Reading a nanobody interface on a bacterial glutaredoxin

The target was a bacterial glutaredoxin, with this sequence: MPRAILEETHIHAAIRDKVAQQHHDIVAEVSAAVERNAVVVVGMGMNPMCKKARKALDAAGQAHAYLEYGNYFNTWRRRNALKMWTGWATFPMVFVKGTLVGGAQELEALLASGAFKTLLK

The starting binder was a nanobody, with this sequence: DVQLVESGGGSVQAGGSLRLSCAASGKTDGEYVMGWFRQAPGKEREGVAAGYRGGGIKYYADSVKGRFTVSLDNAENTVYLQMNSLKPEDTALYYCAAVFLDEDGGKDYDDPFYWGQGTQVTVSS

Residues are numbered sequentially along each chain, without an antibody numbering scheme. Everything said here about binding comes from computed structures, and neither the complexes nor the outcomes were measured.

The site on the target included a stretch from Met44 to Lys51, a loop bearing Tyr72 and Phe73, and the basic helical residues Arg77, Arg79 and Lys83. In the starting model, the binder's Val33, Phe37, Ala50, Tyr59 and Phe113 gathered around the target's Phe73, while its Val99, Leu101 and Phe113 lay against Tyr72. The binder's Glu44, Asp108 and Asp110 formed salt bridges with the basic residues. Each mutant was built on the running best, initially this design, and compared with it.

The first mutant changed the binder's Val99 to Glu, which was predicted to be severely damaging. Valine had rested against the target's Tyr72 from CDR3, and with glutamate no reliable complex emerged. Burying a carboxylate costs it its surrounding water, and an aromatic ring probably offered little in return.

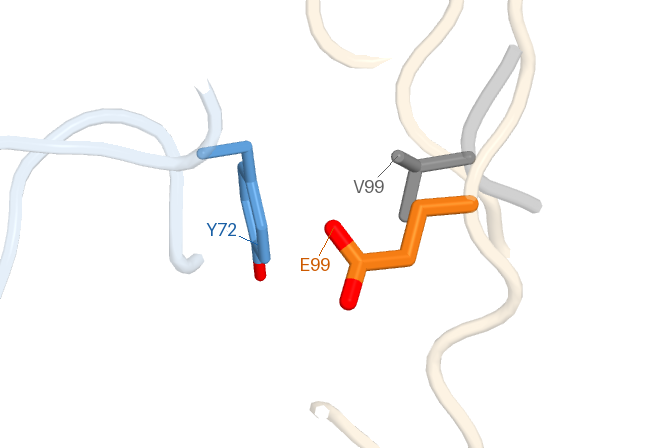
Val99 to Glu beside the target's Tyr72, with the old side chain gray, the new one orange and target residues blue. Here and below, any dashes link polar atoms that lie close in one sampled model; the discussion ignores those that don't recur across predictions.

Changing the binder's Val33 to Phe, in CDR1, was predicted to be damaging. Valine had touched the target's Met46 and Phe73, whereas the mutant could not be placed with confidence. Both side chains are hydrophobic, so the likely trouble was shape, with a ring too bulky for the space.

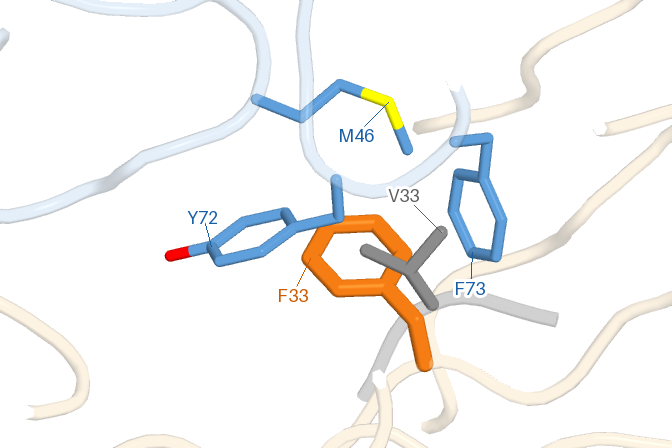
Val33 to Phe, shown with the target's Met46, Tyr72 and Phe73.

Gly106 to Ala, in the binder's CDR3, was predicted to be tolerated, with no real change. Glycine had only grazed the target's Asn47, Pro48, Met49 and Tyr72, and alanine made no consistent contact. The position seemed peripheral, and the mutation was not kept.

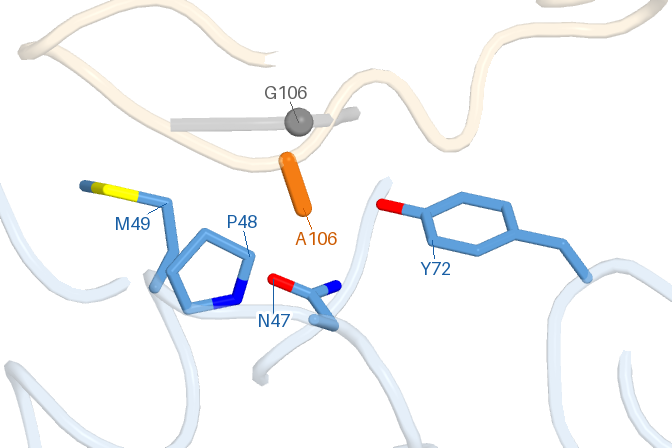
Gly106 to Ala near the target's Asn47, Pro48, Met49 and Tyr72.

The next mutant combined Gly51 to Pro, Tyr59 to Glu, Leu101 to Tyr and Gly106 to Ala, and the prediction was that the set was severely damaging. No dependable binding arrangement was found. The binder's Tyr59, in CDR2, had covered the target's Asn71, Phe73 and Asn74, its Leu101 had met Pro48 and Tyr72, and its Gly51 had skimmed Met46. Trading a ring for a charge at 59 or constraining the backbone with proline could each have hurt, but only the tolerated alanine had been tried alone.

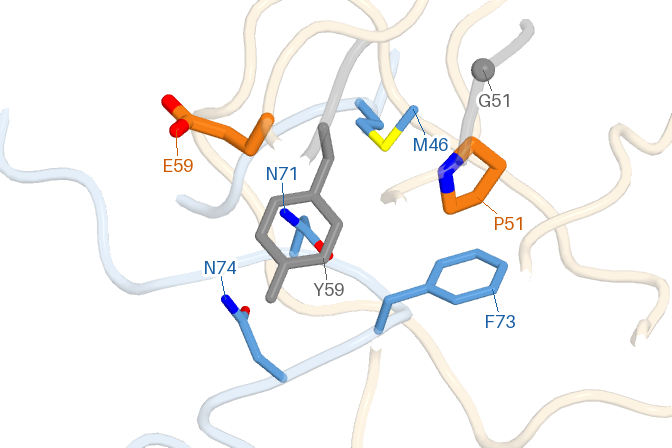
Tyr59 to Glu and Gly51 to Pro, laid onto the earlier pose, with the target's Met46, Asn71, Phe73 and Asn74.

Together, Ala97 to Val, Leu101 to Trp, Gly106 to Trp and Asp110 to Glu were predicted to be tolerated, without a net gain. Among these CDR3 residues, Val97 made fuller contact with the target's Phe73, and Trp106 reached Asn47 and Met49. However, Trp101 held Pro48 without Tyr72, and Glu110 lay against Trp76 where aspartate had paired with Lys83. The binder's Ile57 also left the target's Met46. Gains and losses may have cancelled, and the starting design remained the running best.

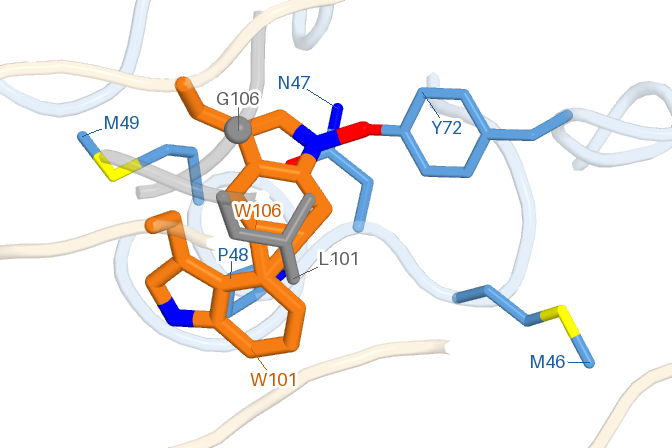
Leu101 to Trp and Gly106 to Trp, with the target's Met46 through Met49 and Tyr72.

A mutant carrying Tyr59 to Phe, Asp108 to Gly, Tyr109 to Glu and Asp111 to Gly was predicted to be advantageous, and it became the running best. Phe59 covered the same target residues as tyrosine, without the hydrogen bond to Asn74. Gly108 gave up aspartate's packing against the target's Met44 and Phe91 and its salt bridges to Arg79 and Lys83. Glu109 just brushed Tyr72 where tyrosine had made no lasting contact, and position 111 lost a faint touch on Trp76. These contacts did not explain the gain. The glycines may have let CDR3 settle differently, but no single mutation could be credited.

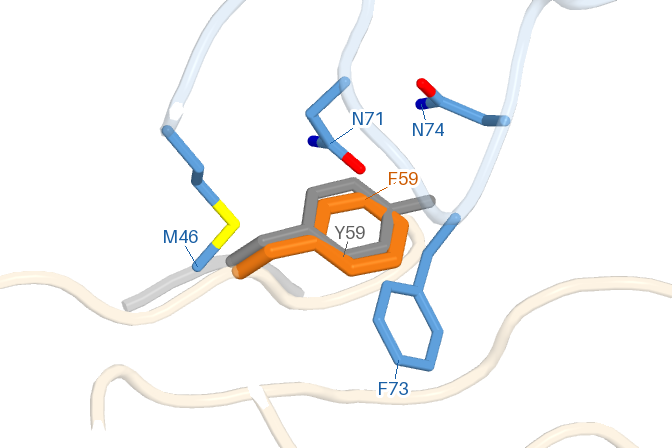
Tyr59 to Phe, with the target's Met46, Asn71, Phe73 and Asn74.

On that background, Val33 to Thr, Gly51 to Arg, Phe59 to Leu and Gly111 to Glu were jointly predicted to be highly damaging. The mutant had no convincing placement. It put a polar group where the binder's Val33 had met the target's Met46 and Phe73, a long charged chain where glycine had barely reached Met46, and a smaller side chain at 59. Position 111 had been out of steady contact. This mutant could not separate their effects.

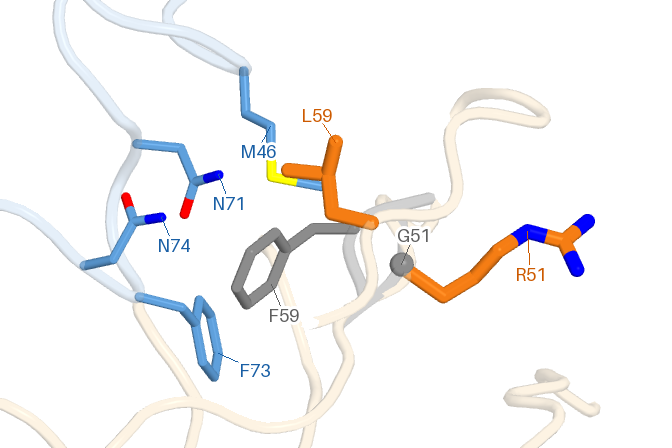
Phe59 to Leu and Gly51 to Arg, laid onto the earlier pose, with the target's Met46, Asn71, Phe73 and Asn74.

Phe59 to Leu on its own was predicted to be highly damaging too. The ring had spanned the target's Asn71, Phe73 and Asn74, and leucine gave no reliable complex. This mutation was therefore enough to account for the preceding loss, although its companions were not cleared.

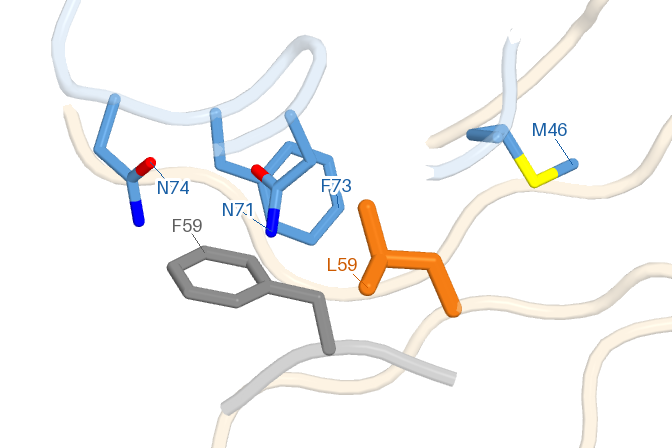
Phe59 to Leu beside the target's Met46, Asn71, Phe73 and Asn74.

For Phe59 to Ile, the predicted effect was again severely damaging. The binder lost its confident placement over the same target loop. Leucine and isoleucine are both hydrophobic, but neither has a broad, flat face. That suggested the position needed an aromatic ring to lie against the target's Phe73 and the flanking asparagines.

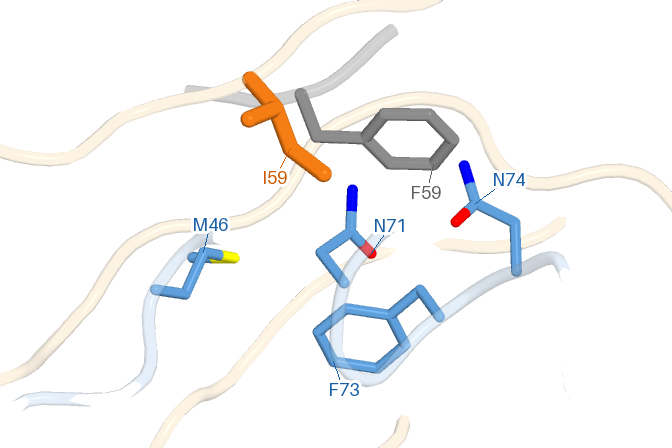
Phe59 to Ile beside the target's Met46, Asn71, Phe73 and Asn74.

Tyr52 to Asn, also in the binder's CDR2, was predicted to be tolerated and left the standing about the same. Tyrosine had packed against the target's Met46 and hydrogen-bonded to its backbone, while the shorter asparagine hardly reached it. A visible contact, it seemed, could be dispensable. The running best kept its tyrosine.

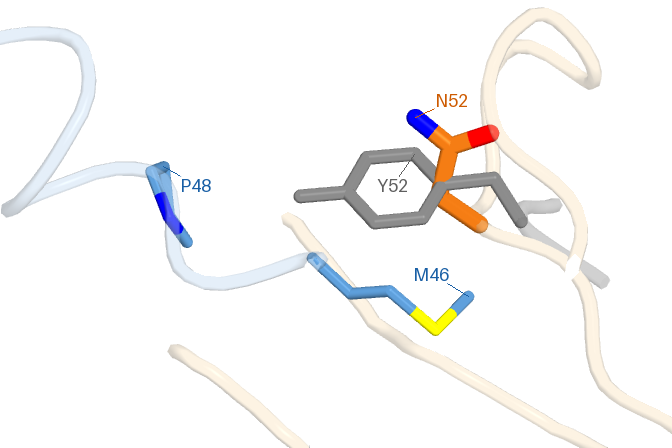
Tyr52 to Asn near the target's Met46 and Pro48.

The single mutation Leu101 to Phe was predicted to be advantageous, and it was carried forward. Like leucine, phenylalanine sat against the target's Pro48 and Tyr72, but its ring plausibly fitted them better, since aromatic faces pack well on both proline and tyrosine. Elsewhere, the target's Lys51 gained a salt bridge from the binder's Glu31 and a hydrogen bond from the backbone of its Gly54. Size alone was an unlikely explanation, because tryptophan, in its mixed background, had lost Tyr72.

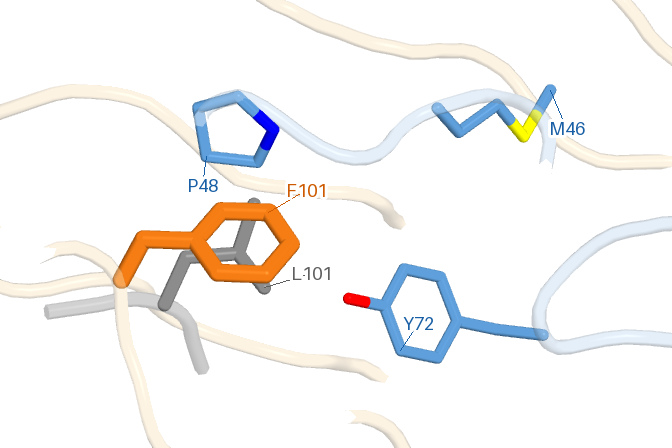
Leu101 to Phe, with the target's Met46, Pro48 and Tyr72.

Three CDR2 mutations, Tyr52 to Leu, Gly55 to Pro and Phe59 to Met, were together predicted to be very damaging. The model could not settle on a complex. The binder's Tyr52 had lain on the target's Met46, and its Gly55 had made no regular contact, though proline could have distorted the loop. Losing the ring over the target's Asn71, Phe73 and Asn74 fitted the earlier results at 59, but methionine was not tested alone.

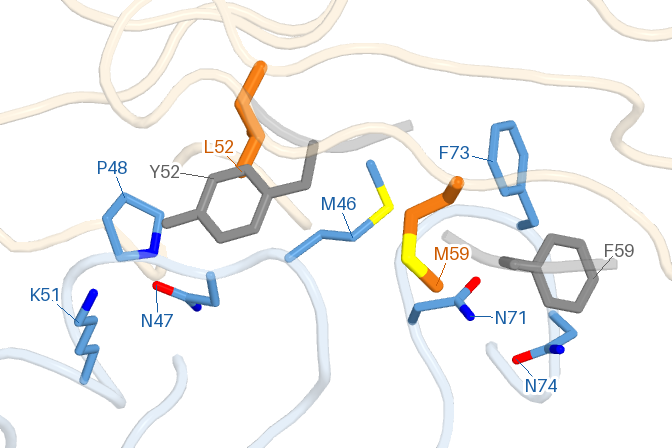
Phe59 to Met and Tyr52 to Leu, with target residues including Met46, Pro48, Asn71, Phe73 and Asn74.

Val33 to Trp, Phe101 to Met, Gly108 to Gln and Glu109 to Met made up the next mutant, a combination predicted to be severely damaging. No trustworthy pose remained. In the running best, the binder's Glu109 had by now come to lie against the target's Met44, Tyr72 and Arg79, forming salt bridges with Arg79 and Lys83 that methionine could not make. The mutant also removed the ring at 101, enlarged position 108 near the target's Tyr72 and Thr90, and put a bulky ring at 33. Any of these could have contributed.

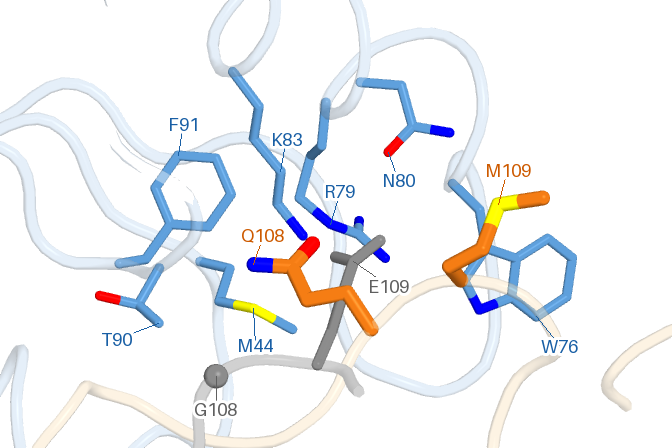
Glu109 to Met and Gly108 to Gln, laid onto the earlier pose, with target residues including Met44, Arg79, Lys83 and Thr90.

With Gly55 to Asp, Phe59 to Tyr and Gly106 to Asp, the combination was predicted to be advantageous, and the mutant became the running best. The restored Tyr59 covered the target's Asn71, Phe73 and Asn74 as phenylalanine had. Where the glycines had made no steady contact, Asp55 lightly touched the target's Lys51, and Asp106 grazed Met49 and Thr90. The binder's Gly54 lost its hydrogen bond to Lys51. Extra negative charge may have suited this basic site, but such faint contacts left the cause uncertain.

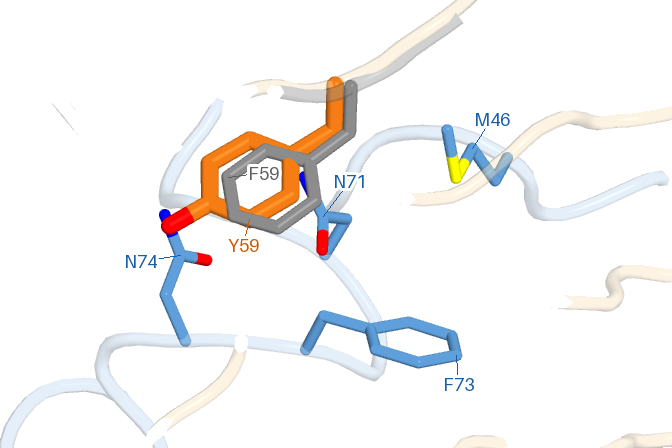
Phe59 to Tyr, with the target's Met46, Asn71, Phe73 and Asn74.

Changing Tyr59 to Val, Asp106 to His and Phe113 to Tyr was predicted to be highly damaging. The binder shifted, so that Val59 met the target's Met46, Pro48 and Lys51 instead of the Phe73 loop. His106 made no stable contact, and neither did Tyr113, although phenylalanine there had packed on the target's Tyr72 and Phe73. The binder's Glu31 and Glu44 lost their salt bridges, and its Tyr52 left the target's Met46. Losing the ring at 59 was a plausible cause, though the other mutations may have shared in it.

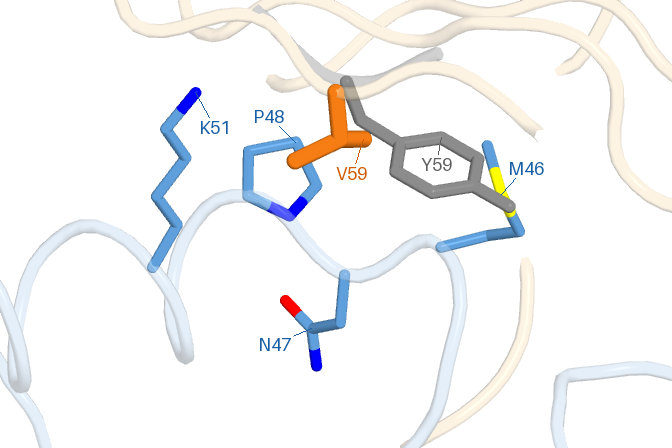
Tyr59 to Val, with the old binder laid onto the new pose and the target's Met46, Asn47, Pro48 and Lys51.

The overall best design thus differed from the start by Gly55 to Asp, Leu101 to Phe, Gly106 to Asp, Asp108 to Gly, Tyr109 to Glu and Asp111 to Gly. It was predicted to be far better than the starting design, with moderate confidence in its interface. Its sequence was: DVQLVESGGGSVQAGGSLRLSCAASGKTDGEYVMGWFRQAPGKEREGVAAGYRGDGIKYYADSVKGRFTVSLDNAENTVYLQMNSLKPEDTALYYCAAVFFDEDGDKGEDGPFYWGQGTQVTVSS

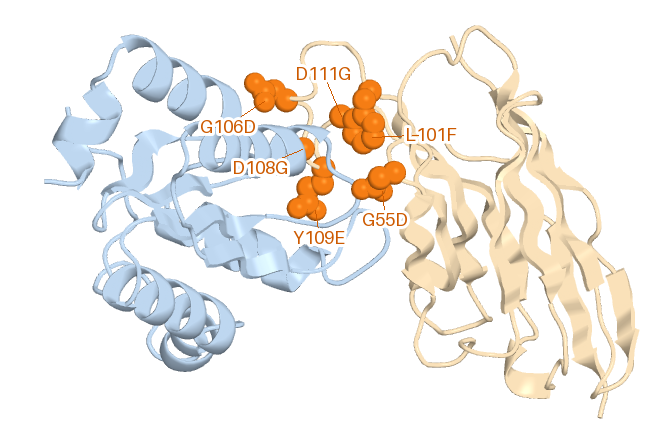
The final complex, with the target pale blue, the binder pale orange and side chains that differ from the start as orange spheres.

Taken together, the predictions favored a close hydrophobic fit around the target's Tyr72, Phe73, Met46 and Pro48. On the binder, that meant tyrosine or phenylalanine at 59, phenylalanine at 101, and compact valines at 33 and 99. Phe37 and Phe113 also lined this core, though neither was changed alone. Around it, the favored design paired the binder's Glu31 with the target's Lys51, Glu44 with Arg77, and Glu109 with Arg79 and Lys83, although no mutant isolated those bridges. Positions 52 and 106 appeared more forgiving. The clearest things to avoid, according to the predictions, were an aliphatic side chain at 59, a bulky ring at 33 and a negative charge at 99.